User: The target is the anti-sigma factor antagonist from an Actinomycetota bacterium.

Target sequence: MPWADDIAIFCQGRAMELDVSSRVGGSGARVNILRCSGNLDLETVDIFTGAALPLLETDGKPLIVDLSGVSFIDSMGLSGLIAALSHAREVELGLDLVVNTERVSRLLSLTGVDVLMPIHESLQGALASN

Starting nanobody, numbered sequentially: QVKLEESGGGLVQAGRSLRLSCAASEHFSNLLIIGWFRQAPGKERESVAVIHIIGDITSYADSVKGRFTISRDNAKKTLYLQMNSLKPEDTAVYYCAALPLYSGFDFSWGQGTQVTVSS

Structure prediction before any mutation:
């Protein structure tokens, strides 16, 4: 029936999908992981910050933001990443990115974000560094 | 569109200093990013020093850390770059650039000012 197949299509719509998990990092301590899929833009940035900021405030754990599923990012999406970084610095926690697409990597380089926080090509690399 | 006008470039000997200025047509609170970029002959444009207005976070290219200082005067809508201990490798056209809020990565660029560092 069409509704079963359409559920996957609706999840891919204009909304961002977030997956929160926790893993043991290379240091032996737990690290929170926020995996983002879809668009990080004006319409979704509040969903992102609404998830990322509490993760940095609860439990005192570093955060890995996995952007490998992000297909589009605009200036407002970038502002969300910067807000998360500013908060992480305020609470003295680490914030790492996973980026494996050339387009996002170029935007982060152009804006100077790539010198502000560690960027990894894979989640395993990000975990090993934490 | 944000209008940006650079000044302060010139020819200087290695080891000396220059200060660049950039006058902006808008208050910095309307911006997400304002910063200095440069392009040397035959090379791609690169960020030199950038202020992320949200969060008030500053980034510097590794090649200029400790030698260059970005600063701003919000009341004068003016951005500065203090360039100390200049090297011939710093020779480039220096651009002021701004990214307005809600812009989709459409940077506004100044006309550029040439900095030439002789050995």
């Amino acid at each position: 029936m069409p509704w079963a197949d359409d559920i996957a299509i609706f999840c891919q719509g204009r909304a961002m999908e977030l997956d929160v998990s926790s893993r043991v990092g290379g240091s032996g301590a737990r690290v929170n992981i926020l995996r983002c899929s879809g668009n990080l833009d004006l319409e979704t940035v509040d969903i992102f910050t609404g998830a990322a900021l509490p993760l940095l405030e609860t439990d005192g754990k570093p955060l890995i933001v996995d952007l490998s599923g992000v297909s589009f990012i605009d200036s407002m999406g970038l502002s969300g990443l910067i807000a998360a970084l500013s908060h992480a610095r305020e609470v003295e926690l680490g914030l790492d990115l996973v980026v494996n697409t050339e387009r996002v990597s170029r935007l982060l380089s152009l804006t100077g974000v790539d010198v502000l926080m560690p960027i990894h090509e894979s989640l395993q690399g990000a975990l090993a560094s934490n | 569109q944000v209008k940006l006008e650079e000044s302060g470039g010139g020819l200087v000997q290695a080891g000396r200093s220059l200060r660049l200025s950039c006058a902006a047509s808008e208050h910095f609170s309307n911006l997400l990013i304002i910063g200095w970029f440069r392009q040397a002959p035959g090379k791609e444009r690169e960020s030199v020093a950038v202020i992320h207005i949200i969060g008030d976070i500053t980034s510097y290219a590794d090649s200029v850390k400790g030698r260059f200082t970005i600063s701003r005067d919000n009341a004068k809508k003016t951005l500065y770059l203090q360039m100390n201990s200049l090297k011939p490798e710093d020779t480039a056209v220096y651009y002021c650039a701004a990214l307005p809020l809600y812009s989709g990565f459409d940077f506004s660029w100044g006309q550029g000012t040439q900095v030439t560092v002789s050995s």

All structures and binding effects here are model predictions, with no experiment behind them.

What does L32F + G104R do?

Expert: The binder's Leu32, in CDR1, rests against the target's Ser75 and Ser79, while Gly104, in CDR3, hydrogen-bonds to Ser75 through its backbone. The mutant scores far below the starting sequence. No reliable binding arrangement emerges, so the new contacts are unknown. Either larger side chain might crowd the area around Ser75.

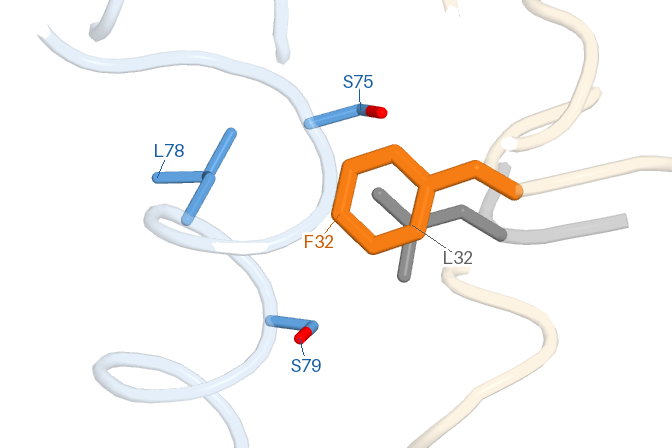
L32F near the target's Ser75, Leu78 and Ser79, with the old side chain gray, the new one orange and target residues blue. Throughout, dashed lines are the polar contacts of just the one model drawn; the description keeps to bonds found in a majority of the models.

User: What about F105P?

Expert: Phe105, in CDR3, lies against the target's Asp74, Ser75, Leu78, Leu107 and Thr111. This mutant ranks lower than the parent sequence. Proline only grazes the target's Ile73 and Leu107, and added contacts elsewhere apparently cannot replace the aromatic ring's broad packing.

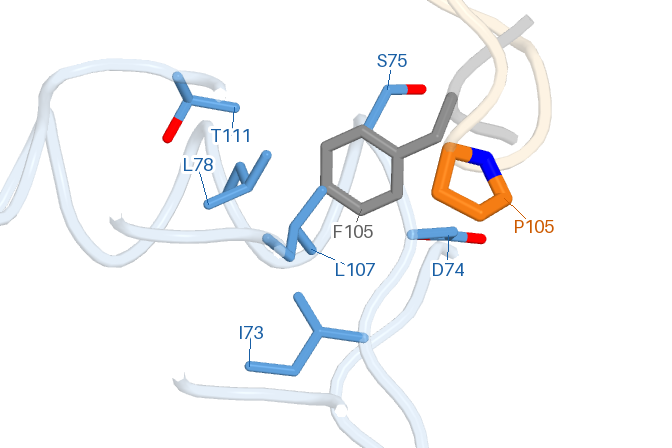
F105P with the target's Ile73, Asp74, Ser75, Leu78, Leu107 and Thr111.

User: And L32I + S59G?

Expert: Leu32 contacts the target's Ser75 and Ser79, and Ser59, in CDR2, meets its Leu116. Together the mutations score far below the parent sequence. Both new residues make only faint contact, and the binder's His52 loses its hold on the target's Thr111. New framework contacts suggest a shifted binder, though either mutation could be responsible.

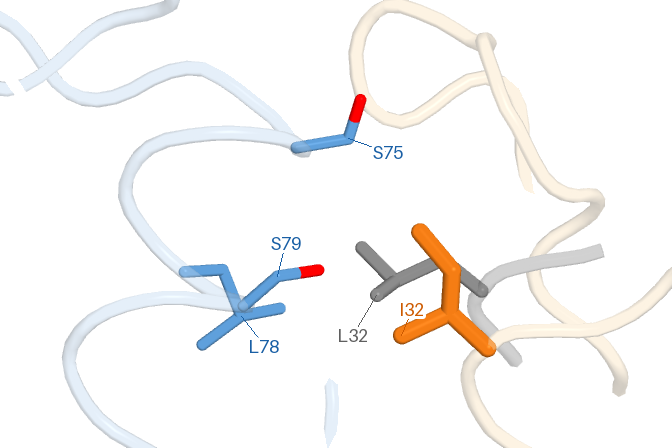
L32I beside the target's Ser75, Leu78 and Ser79.

User: How does H52F + P100Q fare?

Expert: His52, in CDR2, touches the target's Ile82 and Thr111 and hydrogen-bonds to the Thr111 backbone. Pro100, in CDR3, just brushes Ser75. The mutant ranks higher and becomes the parent sequence. Phe52 gives up the hydrogen bond but packs against Ile82, Thr111, Val113 and Leu116, while Gln100 remains peripheral. A nonpolar ring plausibly suits this hydrophobic patch, although the pairing leaves the credit uncertain.

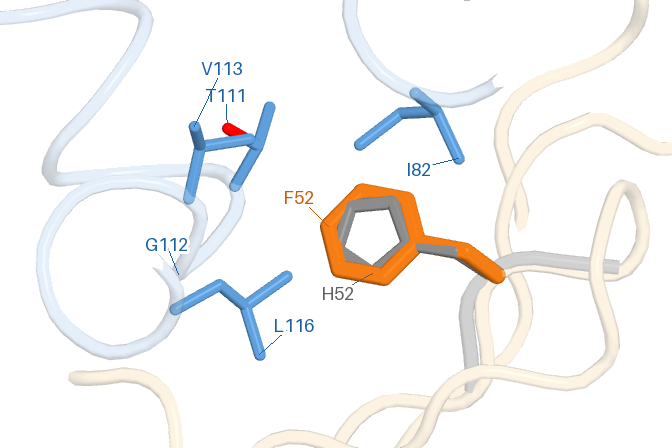
H52F among the target's Ile82, Thr111, Gly112, Val113 and Leu116.

User: What happens with I54V + F105S?

Expert: Ile54, in CDR2, leans on the target's Ser79, and Phe105 now covers its Ile73, Asp74, Leu78, Leu107 and Thr111. The pair ranks far lower than the parent sequence. Val54 hardly reaches the target, Ser105 makes no lasting contact, and the binder's Ser103 loses its hydrogen bond to Ser75. Shrinking both side chains probably removes too much packing.

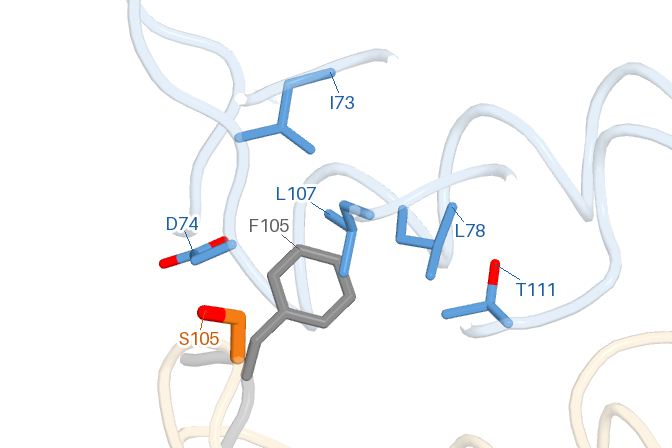
F105S with the target's Ile73, Asp74, Leu78, Leu107 and Thr111.

User: What does L32V do alone?

Expert: Leu32 currently sits against the target's Ser75, Leu78 and Ser79. With valine, the mutant scores above the parent sequence and replaces it. Val32 keeps both serine contacts but drops Leu78. A compact side chain may fit this helix more comfortably, but the contacts themselves do not explain the gain.

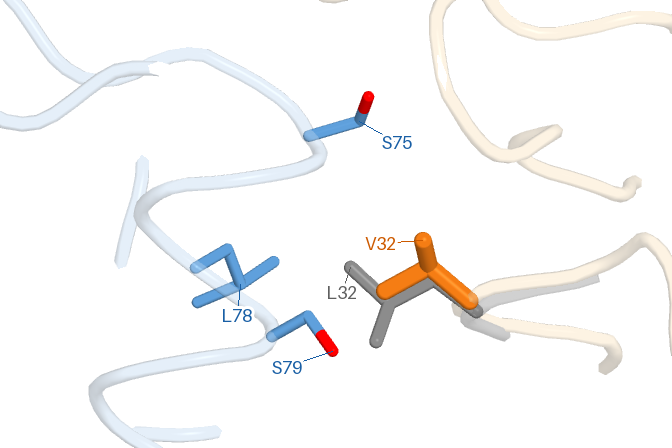
L32V facing the target's Ser75, Leu78 and Ser79.

User: And S59Q + L99T?

Expert: Ser59 now hydrogen-bonds to the backbone of the target's Gly112 and touches Leu116, while Leu99, in CDR3, rests on Ser75. This combination scores far below the parent sequence. Gln59 contacts Val115 and Leu116 without that hydrogen bond, and Thr99 has no stable partner. Either loss could matter.

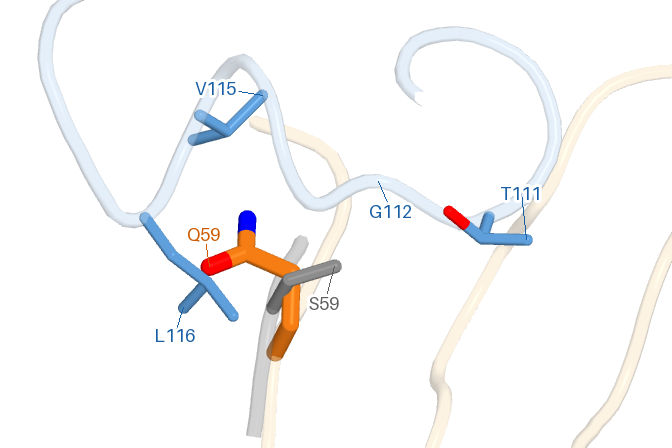
S59Q near the target's Thr111, Gly112, Val115 and Leu116.

User: How about G104R + F105P?

Expert: Gly104 makes backbone hydrogen bonds with the target's Ser75, and Phe105 contacts Asp74, Leu78, Leu107 and Thr111. The mutant ranks far lower. Arg104 merely skims the target's Phe72, and Pro105 touches only Asp74. The loop likely suffers from losing glycine's bonds and the ring's packing together.

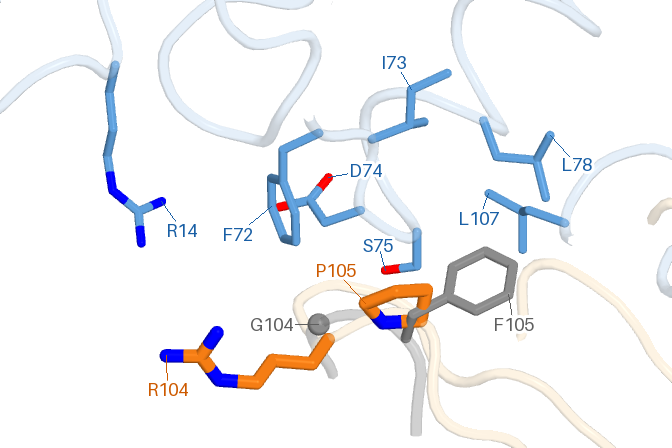
G104R + F105P with the target's Arg14, Phe72, Ile73, Asp74, Ser75, Leu78 and Leu107.

User: What comes of V32Q + S103Y?

Expert: Val32 meets the target's Ser75 and Ser79, and Ser103, in CDR3, hydrogen-bonds to Ser75 through its backbone. The result scores far below the parent sequence. The complex is too uncertain to assign contacts. Both replacements add bulk near Ser75, so crowding is one possibility.

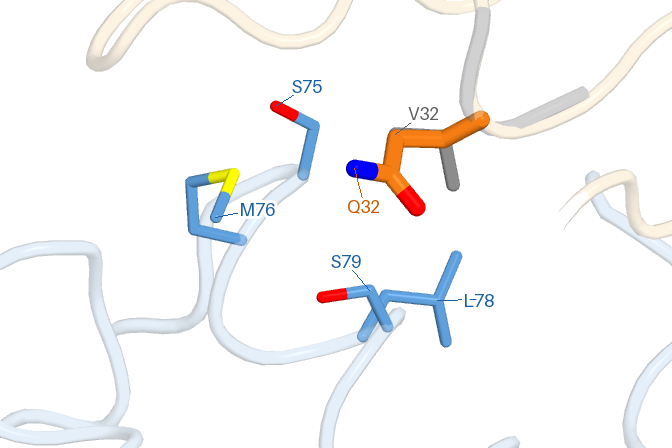
V32Q beside the target's Ser75, Met76, Leu78 and Ser79.

User: What does G104D do?

Expert: Gly104 ties the loop to the target's Ser75 through backbone hydrogen bonds. Aspartate here ranks lower than the parent sequence. Those bonds disappear, and the new negative charge lies close to the target's Asp74. Repulsion probably adds to the cost of replacing glycine, which can adopt backbone shapes that other residues resist.

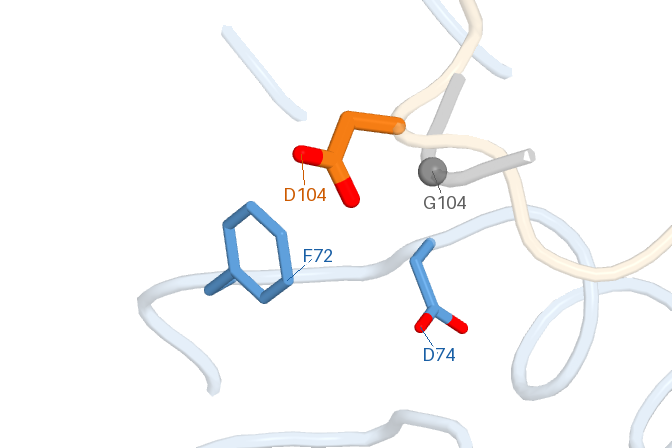
G104D near the target's Phe72 and Asp74.

User: And I33L + Q100P?

Expert: Ile33, in CDR1, contacts the target's Thr111, and Gln100 now has a backbone hydrogen bond to Ser75. The mutant scores above the parent sequence, so both mutations carry forward. Leu33 retains Thr111, the restored Pro100 only brushes Ser75, and the target's Leu78 trades contact with the binder's Phe105 for Val32. Subtle repacking or a stiffer loop might help, but the contacts offer no clear explanation.

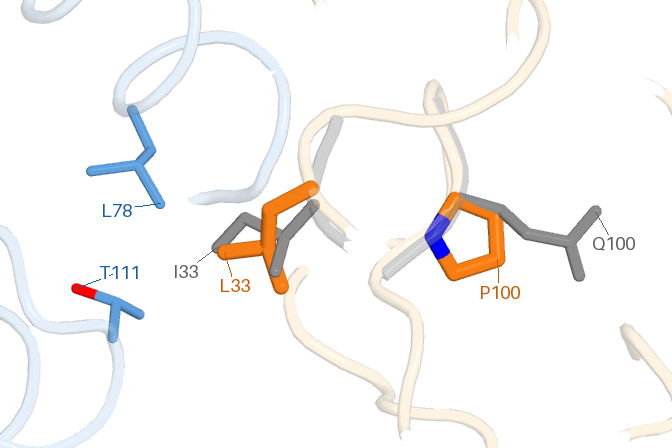
I33L + Q100P with the target's Leu78 and Thr111.

User: How does L99N compare?

Expert: Leu99 lies against the target's Ser75. Its asparagine mutant ranks lower than the parent sequence. Asn99 forms a hydrogen bond to Ser75, but the binder's Val32 loses the target's Leu78 and Ser79. Leucine's nonpolar bulk may support neighboring contacts in a way the hydrogen bond cannot.

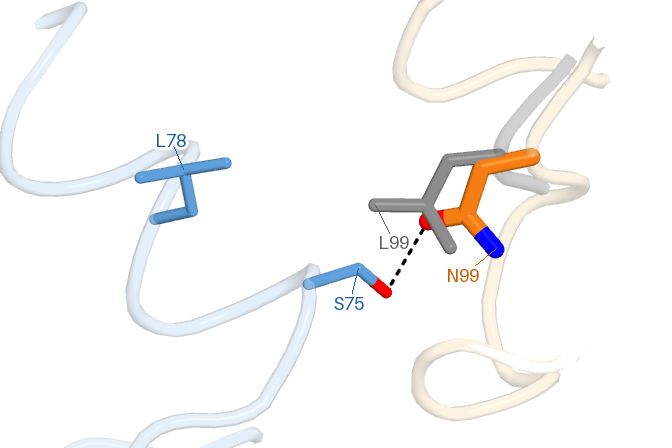
L99N near the target's Ser75 and Leu78.

User: What about L99T by itself?

Expert: This replaces the same leucine resting on the target's Ser75, and it scores below the parent sequence. Thr99 scarcely reaches Ser75, and the binder's Val32 and Leu101 lose the target's Leu78 and Met76, respectively. Threonine seems too short to supply leucine's packing.

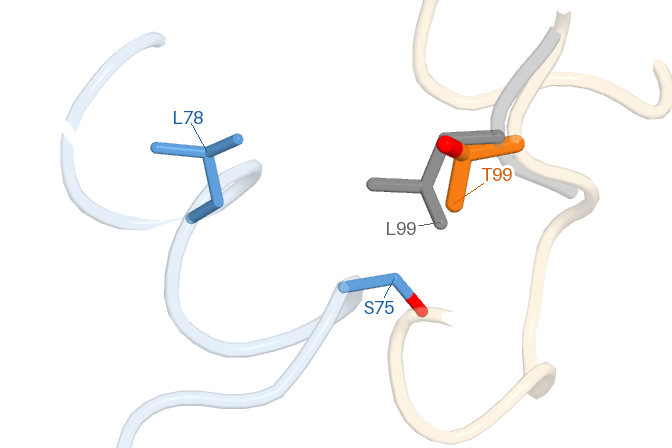
L99T beside the target's Ser75 and Leu78.

User: And L99S?

Expert: Again the starting point is Leu99 against the target's Ser75. Serine also ranks lower. It makes only slight contact, and the binder's Val32 comes away from the target's Leu78 and Ser79. Each polar replacement costs Val32 its Leu78 contact, suggesting that leucine helps position CDR1.

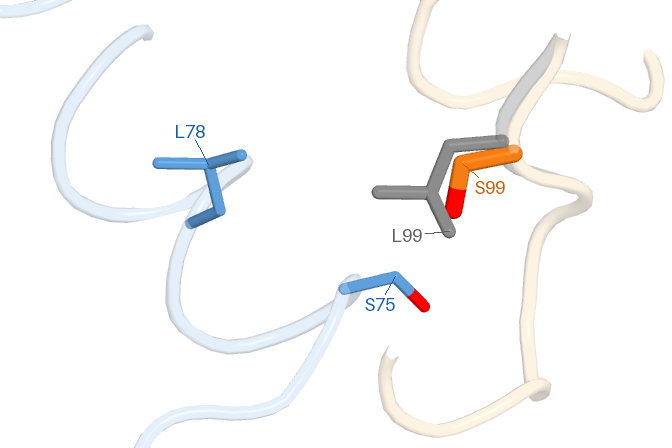
L99S with the target's Ser75 and Leu78.

User: What happens with Y102R + G104Y?

Expert: Tyr102, in CDR3, covers the target's Leu42 and Met76, and both it and Gly104 hydrogen-bond to Ser75 through the backbone. The mutant scores below the parent sequence. Arg102 preserves tyrosine's contacts, whereas Tyr104 exchanges the Ser75 bonds for packing against the target's Phe72 and Asp74. Losing glycine is the likelier cause, though arginine may contribute.

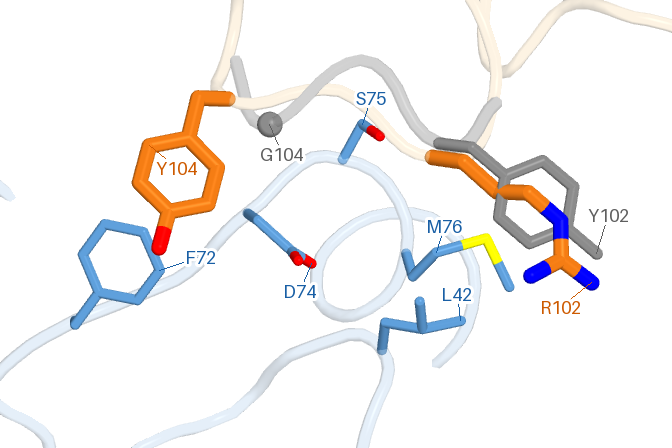
Y102R + G104Y with the target's Leu42, Phe72, Asp74, Ser75 and Met76.

User: How does F105Y + F107Q do?

Expert: The binder's Phe105 contacts the target's Asp74, Leu107 and Thr111, while its Phe107, also in CDR3, grazes Leu110 and Thr111. This pair ranks far lower. Tyr105 lies against the target's Phe72 and Leu107, and Gln107 touches Thr111 and hydrogen-bonds to the Leu110 backbone. The binder's Ile54 loses Ile82 and Ala83, so the added polar groups may be shifting the wider interface.

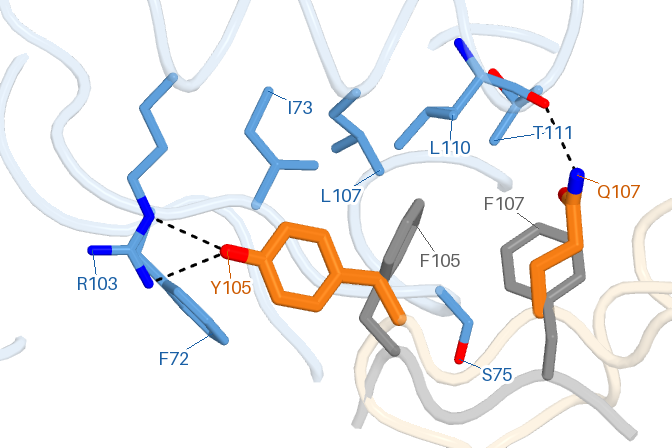
F105Y + F107Q with the target's Phe72, Ile73, Ser75, Arg103, Leu107, Leu110 and Thr111.

User: And V50S + F52Q?

Expert: Val50, in CDR2, lightly touches the target's Thr111, and Phe52 spans Ile82, Thr111, Val113 and Leu116. The mutant scores far below the parent sequence. Ser50 stays marginal. Gln52 keeps Ile82 and Leu116 and hydrogen-bonds to the Thr111 backbone, but loses Val113, while the binder's Ser59 loses its bond to Gly112. As with histidine, a polar residue seems less suited here than phenylalanine, though V50S may share the blame.

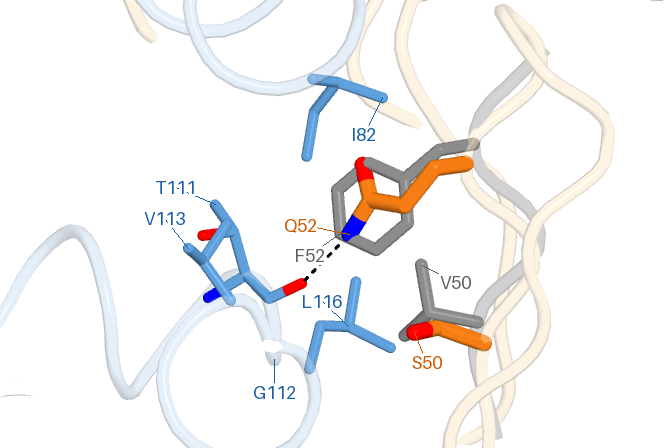
V50S + F52Q with the target's Ile82, Thr111, Gly112, Val113 and Leu116.

User: What does G55V + F105E do?

Expert: Gly55, in CDR2, just reaches the target's Ser86, and Phe105 contacts Asp74, Leu107 and Thr111. The mutant ranks about level with the parent sequence, which stays in place. Val55 packs against the target's Ile82 and Ser86, and Glu105 meets its Phe72 and forms a salt bridge with its Arg103. These gains may offset the lost ring, but neither mutation's effect is isolated.

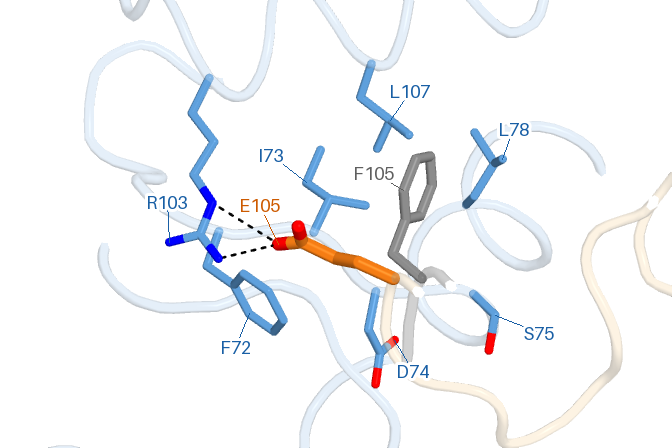
F105E with the target's Phe72, Ile73, Asp74, Ser75, Leu78, Arg103 and Leu107.

User: Which design ranks highest overall, and what does this target want from a binder?

Expert: The best carries L32V + I33L + H52F, with position 100 back to proline. It scores far above the start, and its interface is predicted with confidence.

Final sequence: QVKLEESGGGLVQAGRSLRLSCAASEHFSNLVLIGWFRQAPGKERESVAVIFIIGDITSYADSVKGRFTISRDNAKKTLYLQMNSLKPEDTAVYYCAALPLYSGFDFSWGQGTQVTVSS

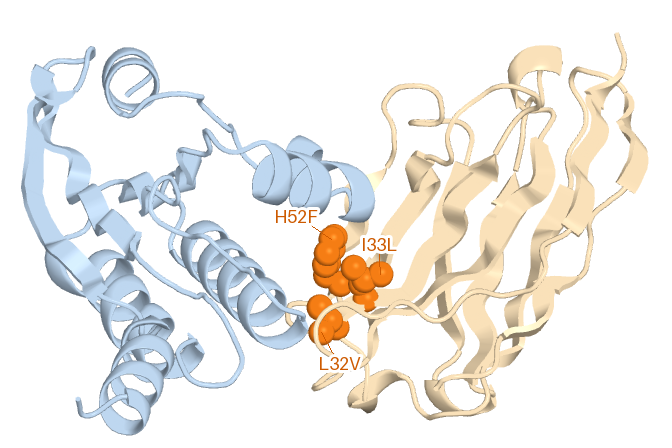
The final complex, with the target pale blue, the binder pale orange and side chains that differ from the start as orange spheres.

The predictions favor a CDR3 whose backbone at Tyr102, Ser103 and Gly104 hydrogen-bonds to the target's Ser75, with glycine kept at 104. Around it, the binder's Leu99 packs on Ser75, Leu101 on Met76, and Tyr102 on Leu42 and Met76. Phenylalanine suits binder position 105, against the target's Leu107 and Thr111, although glutamate reaching Arg103 holds level when paired with G55V.

In CDR1, they favor compact valine at 32, facing the target's Ser75, Leu78 and Ser79, and a nonpolar residue at 33 against Thr111. In CDR2, they favor phenylalanine at 52 on the patch formed by Ile82, Thr111, Val113 and Leu116, flanked by the binder's Ile54 and Ile57, with Ser59 bonding to the target's Gly112.

They disfavor polar replacements for the binder's Leu99, proline at 105, and negative charge at 104 beside the target's Asp74. Larger residues at 32 and glutamine at 52 also look unfavorable, though that evidence comes from paired mutations.